Target, the head-to-tail adaptor from Dclasvirinae (possibly one domain of it): MASEADVQLFKTHLSGVDGIWEDSKISDTIDALGSVSKAVRAYWSEVVNTTYLLTDVSESGSSRNATIIYRNAMEQLQRWDGIIKEEDAKQEAETVGTVRFNRISRNFSS

Starting nanobody: QVQLVETGGGLVQPGGSLRLSCTASGFPLSLFSATWYRQAPGKQRELVAVIDSRGDSTNYTDSVRGRFTISRDNTKNMVYLQMNSLKPEDTAVYYCNVNSPLSWGQGTQVTVSS

In silico complex, binder last:
């Protein structure tokens, strides 16, 4: 369940970004994806898709701004993929430390 | 855990038509833009079409523009790709995607052969 604190954390991660989502979409996305980190990644994925929707407009000075926005969004996707990977690994390490050895590689003992 | 299911592929003659469908159980596709990608044997996966979350804006790769139409029905949690005037070079596995997922589904095979 997305809290007001989760919504604020999302906004903090996007500080200085114009045109972020309304609070209801932020909350719904956190609920659907299960974490603030995944919701922030989803925002940047939508910037990538939105930029593609606009690409058939003129390649003038405004098109240069769209290119910069696209490149930044791709960089942010990579950054947030790394953050999510670290979060997933931390959760998996806690699980392994508690219970399971049979989840080790399928190349085990062959 | 978003799992997308693509259906509607098949074998069709050149000039024919197919309609692909995409849905996910338990996940509201309406939160995001949706894309169709395709991957032909030996080629990289390429973007085909994109539609915004409300269905107001679309764009297409040049090779399908005017022949393919992406659409959505958010009340049914569905995204579609209508493919007309199909050509042999459209032969590929087609994938639906929302929010650049962590994994790809199995896709749906489209084969255009005379």

The site is helical and runs from target K25 to D56, with L77 alongside. At the outset, binder CDR1 lies against target K25, D28, T29, A32, L33, A42, E46 and N49. CDR2 and framework L47 cover target Y52 and L53, while CDR3 meets target R41 and A42.

All structures and outcomes here are computed predictions, not measurements. Numbering is sequential along each chain rather than by an antibody scheme. Substitutions are always in the binder, and each variant is compared with the template, the best design up to that point.

## Variant 1

With S30G/S57R/P101R, predicted binding is stronger. Binder S57 in CDR2 rested against target L53, whereas the longer R57 hydrogen-bonds to that residue's backbone. Binder R101 grazes target M74, binder L102 now packs against target R41, and position 30 makes no steady contact before or after. The new hydrogen bond may help, but the substitutions are not separated here. This variant becomes the template.

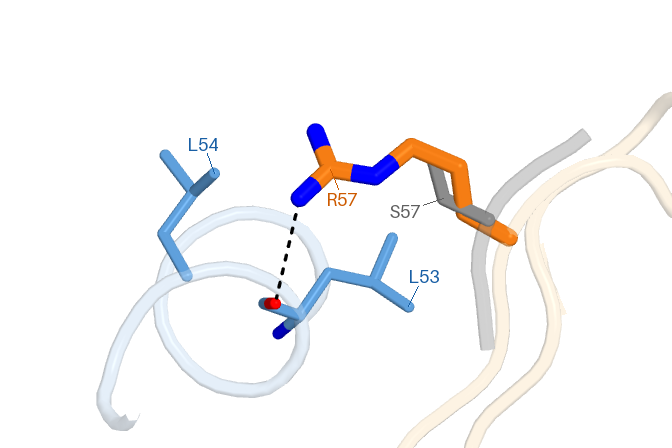
S57R beside target L53 and L54, with the old side chain gray, the new one orange and target residues blue. The close-ups each come from a single predicted structure, whose polar contacts are dashed; the text follows the consensus of the predictions, so the two can differ.

## Variant 2

F32Y/S33K is predicted to bind far more weakly, and no reliable pose emerges. In the template, binder F32 packs against target T29, L33, A42 and E46, while binder S33 hydrogen-bonds to target E46 and N49. Lysine could in principle pair with the glutamate, but may be too long to replace serine there.

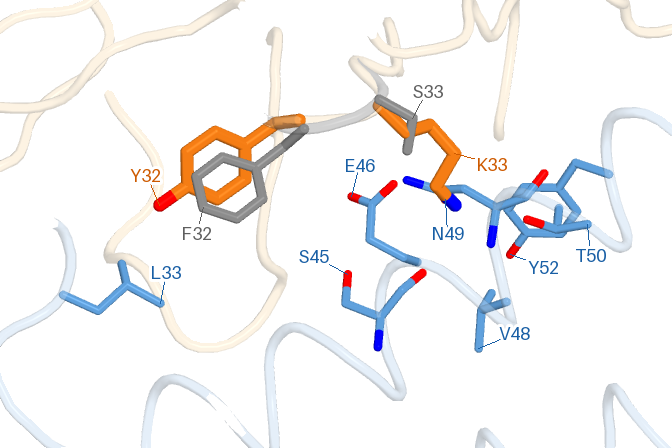
F32Y/S33K laid onto the template's pose, near target L33, E46 and N49.

## Variant 3

L31R/R57Q/L102R makes predicted binding much weaker, leaving the complex without a dependable model. The replaced residues contacted target K25 and D28 (binder L31), L53 (binder R57) and R41 (binder L102). Arginines near target K25 and R41 could be repelled, though no single cause can be assigned.

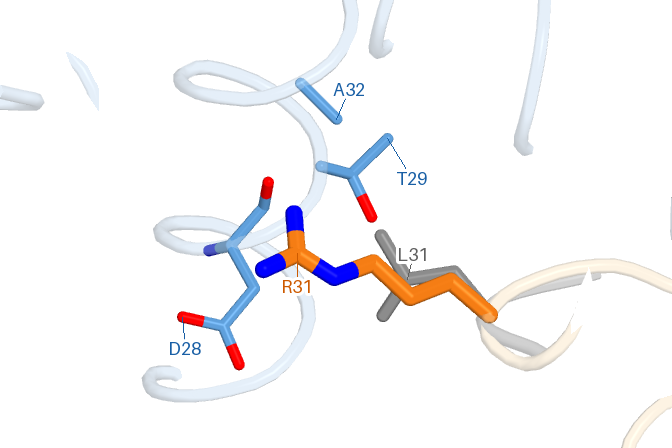
L31R laid onto the template's pose, near target D28, T29 and A32.

## Variant 4

For A34V, predicted binding is far weaker. Neither alanine nor valine at this CDR1 position touches the target steadily, and packing against target R41 merely passes from binder L102 to R101. The contacts do not explain so large a loss.

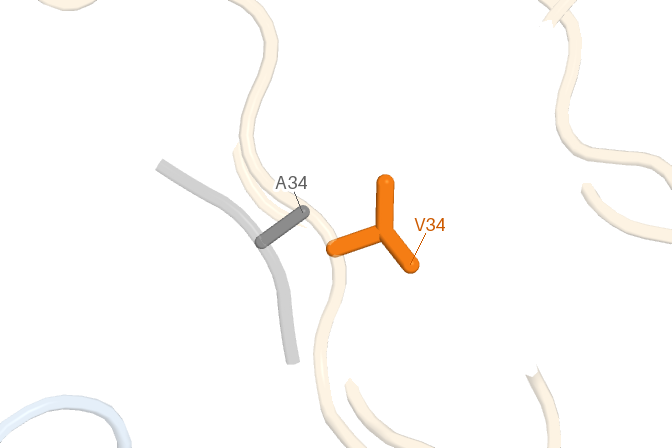
A34V, with no target residue close enough to be drawn.

## Variant 5

S33L is predicted to bind much more weakly, with no trustworthy pose. The serine hydrogen-bonded to target E46 through both backbone and side chain, and also to target N49. Leucine lacks the hydroxyl and adds nonpolar bulk, so this polar spot probably needs a small hydrogen-bonding residue.

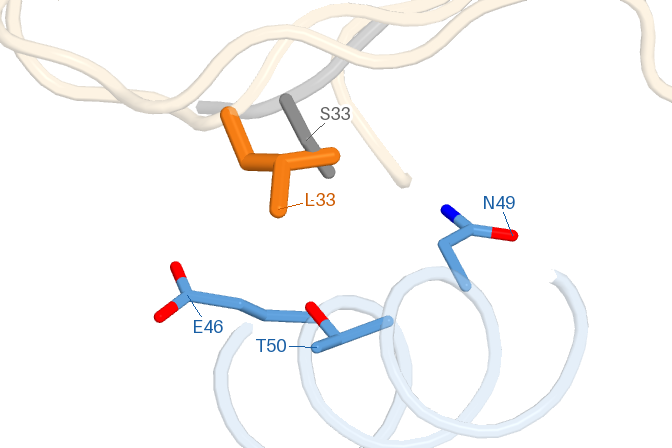
S33L beside target E46, N49 and T50.

## Variant 6

F27W/L102W leaves predicted binding essentially unchanged. Binder W27 keeps the phenylalanine's packing on target L33 and hydrogen-bonds to the backbone of target A32. Binder W102 extends from target R41 to K38 and I84, and binder S100 settles against target S45. The added contact brings no net benefit, and the template is kept.

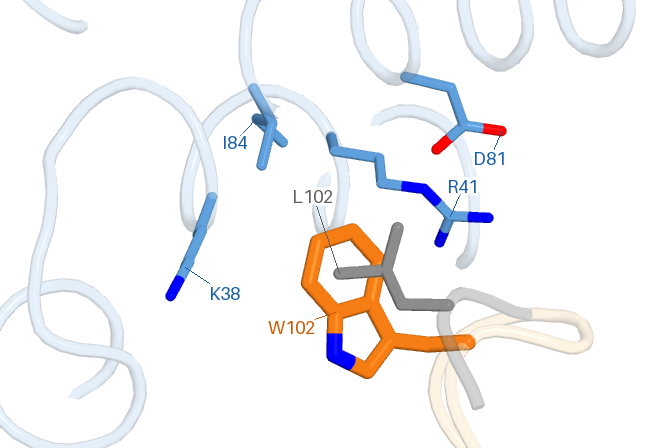
L102W beside target K38, R41, D81 and I84.

## Variant 7

Predicted binding is weaker with F32Q. The phenylalanine packed against target T29, L33, A42 and E46, but glutamine only brushes target W21, T29, A42 and E46. Binder L102 also leaves target R41. A flexible amide probably fills this largely nonpolar space less well than a ring.

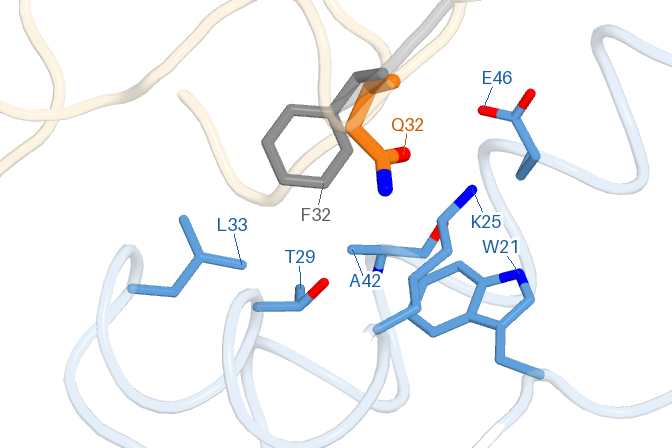
F32Q among target W21, T29, L33, A42 and E46.

## Variant 8

F32Y on its own is predicted to bind more weakly. Tyrosine gains a hydrogen bond to target T29 and still packs against target T29 and E46, but loses target L33 and A42; binder L102 again leaves target R41. The bond apparently does not repay the lost nonpolar packing. The milder loss than in variant 2 suggests that S33K contributed there.

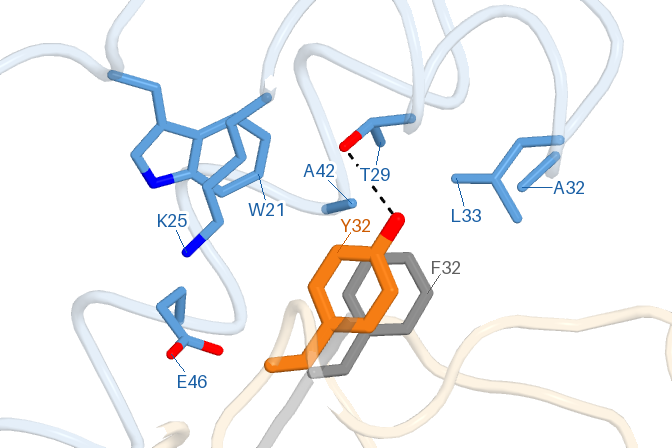
F32Y among target T29, L33, A42 and E46.

## Variant 9

The reversion R101P has no appreciable effect on predicted binding. A glancing contact with target M74 gives way to one with target R41, and binder F32 loses its packing on target L33. This suggests that the gain in variant 1 owed little to arginine here. The template retains R101.

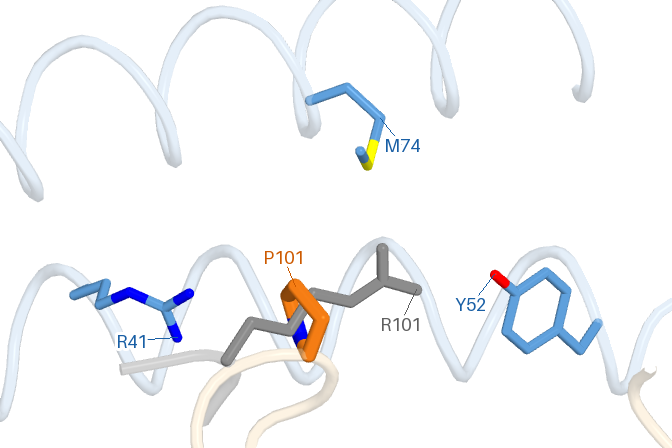
R101P near target R41, Y52 and M74.

## Variant 10

With F27L/V50D, predicted binding is much weaker, and the binder cannot be placed with confidence. Binder F27 lay against target A32 and L33, and binder V50 against target N49, Y52 and L53. Burying a carboxylate against tyrosine and leucine would be costly, making V50D a plausible but unproven cause.

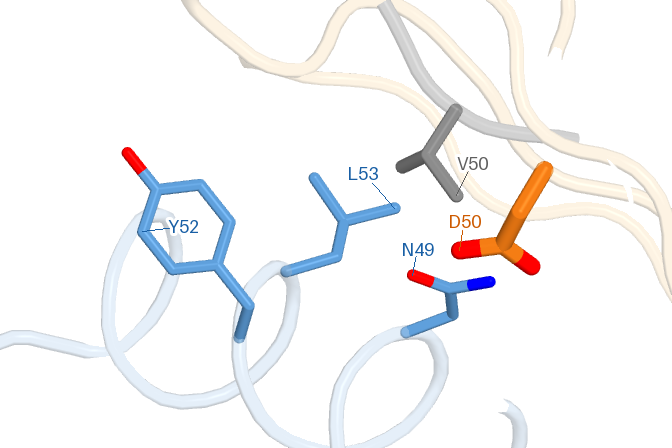
V50D beside target N49, Y52 and L53.

## Variant 11

P28Y/S33Y/R101F is predicted to bind far more weakly and yields no convincing pose. Aromatic rings replace binder P28, which packed on target A32, binder S33, which bonded to target E46 and N49, and the peripheral R101. Crowding at position 33 would fit variants 2 and 5, although the other substitutions may contribute.

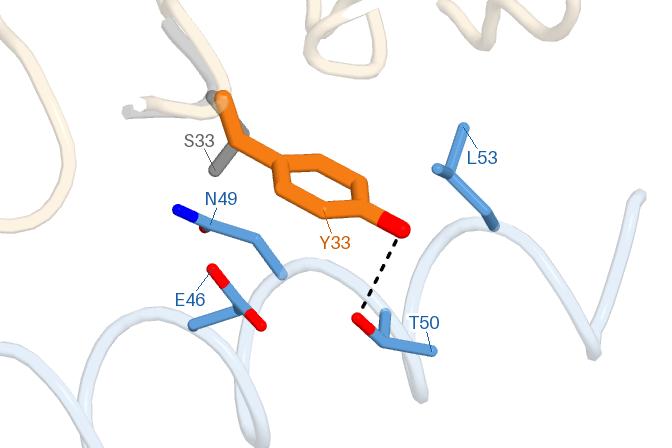
S33Y beside target E46, N49, T50 and L53.

## Variant 12

S100Q is predicted to bind more tightly. In the template, this CDR3 serine only skims target R41 and S45. Glutamine hydrogen-bonds to both through its backbone, packs against target S45, V48 and L77, and reaches target N49 with its amide. Binder S33 gives up its bond to target N49, and binder L102 its packing on target R41. Better seating of CDR3 probably outweighs these losses, and Q100 is carried forward.

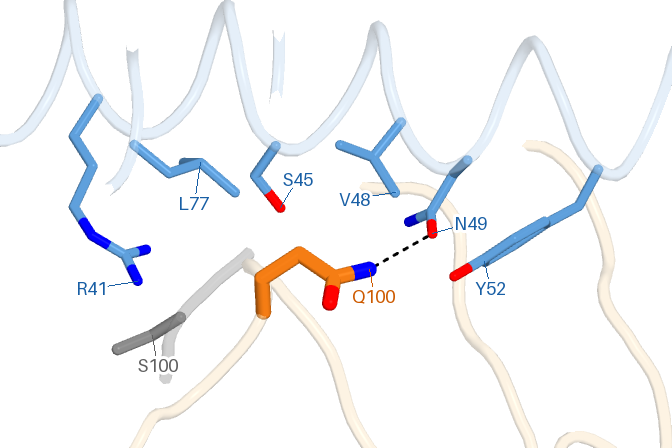
S100Q among target R41, S45, V48, N49 and L77.

## Variant 13

F27L/N99L gives stronger predicted binding. Binder L27 only lightly touches target A32 and L33, where phenylalanine packed on the latter. Binder L99 keeps the asparagine's backbone bond to target R41 and its packing on target A42. Leucine may suit that alanine better than an amide does, but the contacts show no clear gain and neither substitution is isolated. Both enter the template, and the tolerance of L27 casts further suspicion on V50D in variant 10.

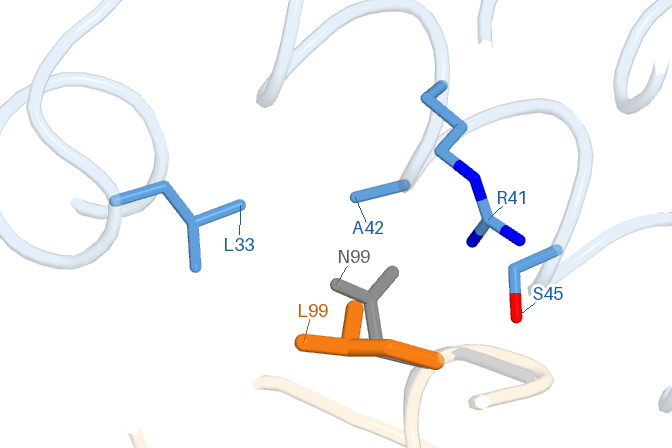
N99L beside target L33, R41, A42 and S45.

## Variant 14

On introducing F32R, predicted binding becomes far weaker, with no reliable pose. The phenylalanine sat against target T29, L33 and E46. Despite the nearby glutamate, a charged group seems poorly suited to this space, in line with the losses for glutamine and tyrosine.

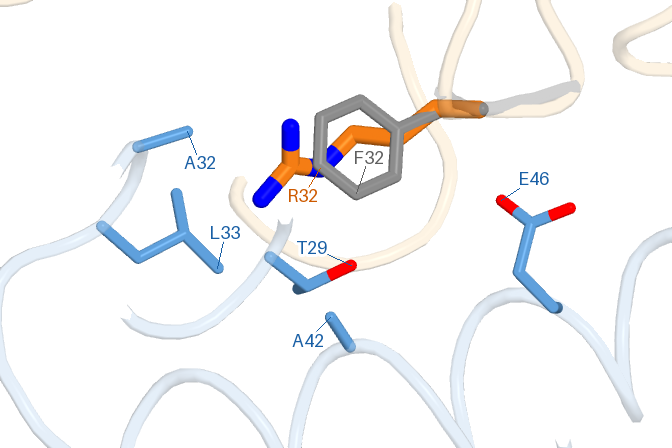
F32R laid onto the template's pose, near target T29, L33, A42 and E46.

## Variant 15

N59L is predicted to bind more weakly. The CDR2 asparagine hydrogen-bonded to the backbone of target Y52 and packed on target L53. Leucine packs against both but cannot make the bond, whose loss is the likely cost.

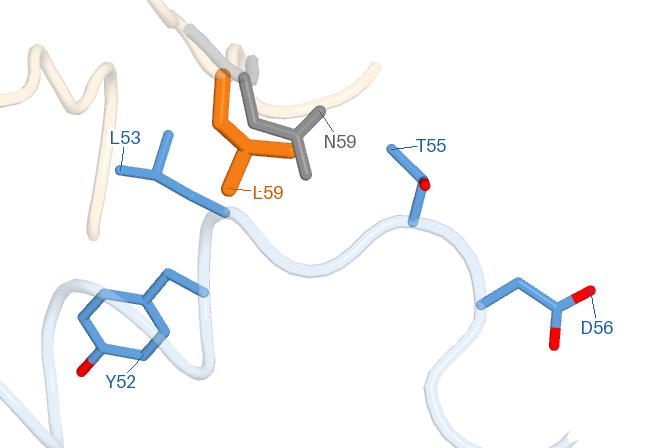
N59L beside target Y52, L53, T55 and D56.

## Variant 16

For L27D/T35I/N59T, predicted binding is weaker. Binder D27, like the leucine, just grazes target A32 and L33, while binder I35 packs more fully than threonine on target N49 and Y52. Binder T59 stays on target L53 but hydrogen-bonds to target D56 instead of the Y52 backbone. Binder S33 regains its bond to target N49, and binder Q100 loses its bond to target S45. Losing the Y52 bond echoes variant 15, though it may not be the only cause.

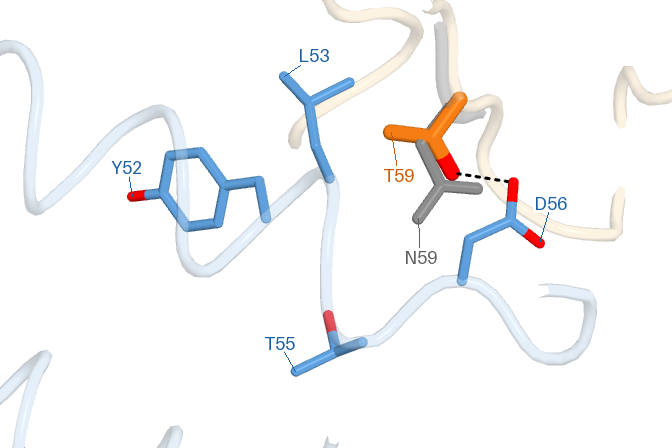
N59T beside target Y52, L53, T55 and D56.

## Variant 17

L31I/T35R/L99I is predicted to bind much more weakly. Binder R35 turns a light touch on target N49 and Y52 into packing and hydrogen-bonds to target N49. However, binder I31 keeps only the backbone bond to target K25, losing target D28, and binder P28 leaves target A32. Binder I99 packs on target L33 and A42 but loses the backbone bond to target R41. The β-branched isoleucines may shift both loops, although R35 cannot be cleared.

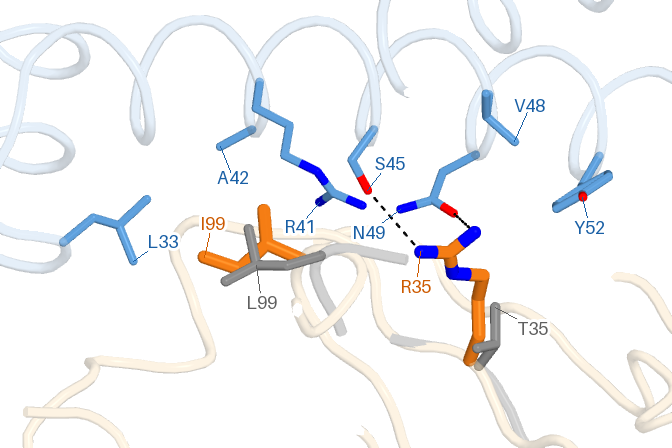
L99I and T35R near target L33, R41, A42, N49 and Y52.

## Variant 18

With L27F/A34V, predicted binding is about the same. Binder F27 restores packing on target L33, binder V34 makes no steady contact, and binder Q100 loses its backbone bond to target S45. A34V was very costly in variant 4, so its effect appears to depend on the surrounding sequence, for reasons the contacts do not reveal. Neither substitution is retained.

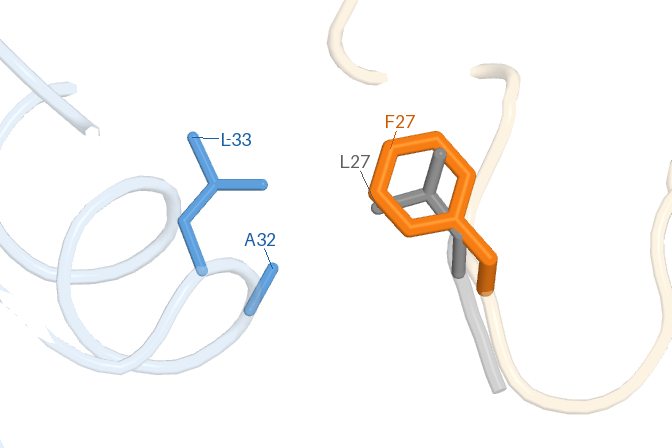
L27F beside target A32 and L33.

## Variant 19

Reverting with Q100S makes little difference to predicted binding. Serine loses the glutamine's packing and its bond to target N49, but keeps the backbone bonds to target R41 and S45 and adds a side-chain bond to the latter. Binder S33 bonds to target N49 again. Unlike before variant 12, CDR3 now appears well seated with either residue, perhaps owing to F27L/N99L. The template keeps Q100.

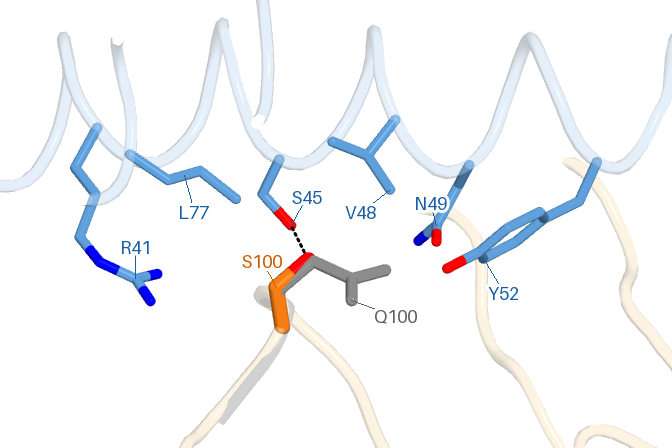
Q100S among target R41, S45, V48, N49 and L77.

## Final design and target preferences

The best design is variant 13, which carries F27L/S30G/S57R/N99L/S100Q/P101R. It is predicted to bind far more tightly than the starting nanobody, and its interface is modelled with confidence.

Final sequence: QVQLVETGGGLVQPGGSLRLSCTASGLPLGLFSATWYRQAPGKQRELVAVIDSRGDRTNYTDSVRGRFTISRDNTKNMVYLQMNSLKPEDTAVYYCNVLQRLSWGQGTQVTVSS

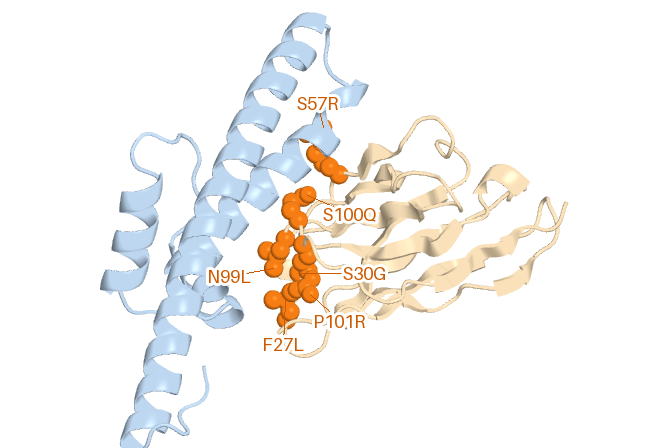
The final complex, with the target pale blue, the binder pale orange and side chains that differ from the start shown as orange spheres.

In CDR1, the predictions favor phenylalanine at binder position 32, against target T29, L33 and E46, and a small hydroxyl-bearing residue at 33, bonded to target E46. Binder P28 and L31 extend this surface to target A32, D28 and K25. Around target Y52 and L53, they favor nonpolar packing, supplied by binder L47 and V50, with asparagine at 59 to bond to the target backbone. In CDR3, they favor backbone bonds to target R41 and S45, with leucine at 99 against target A42 and glutamine or, in the final context, serine at 100.

Binder positions 27, 101 and 102 appear more permissive. Binder D62 lies near the like-charged target D56, but no variant tests it. The predictions argue against polar or charged replacements at 32, bulk at 33, loss of the asparagine at 59 and, less certainly, charge at 50 or β-branching at 31 and 99.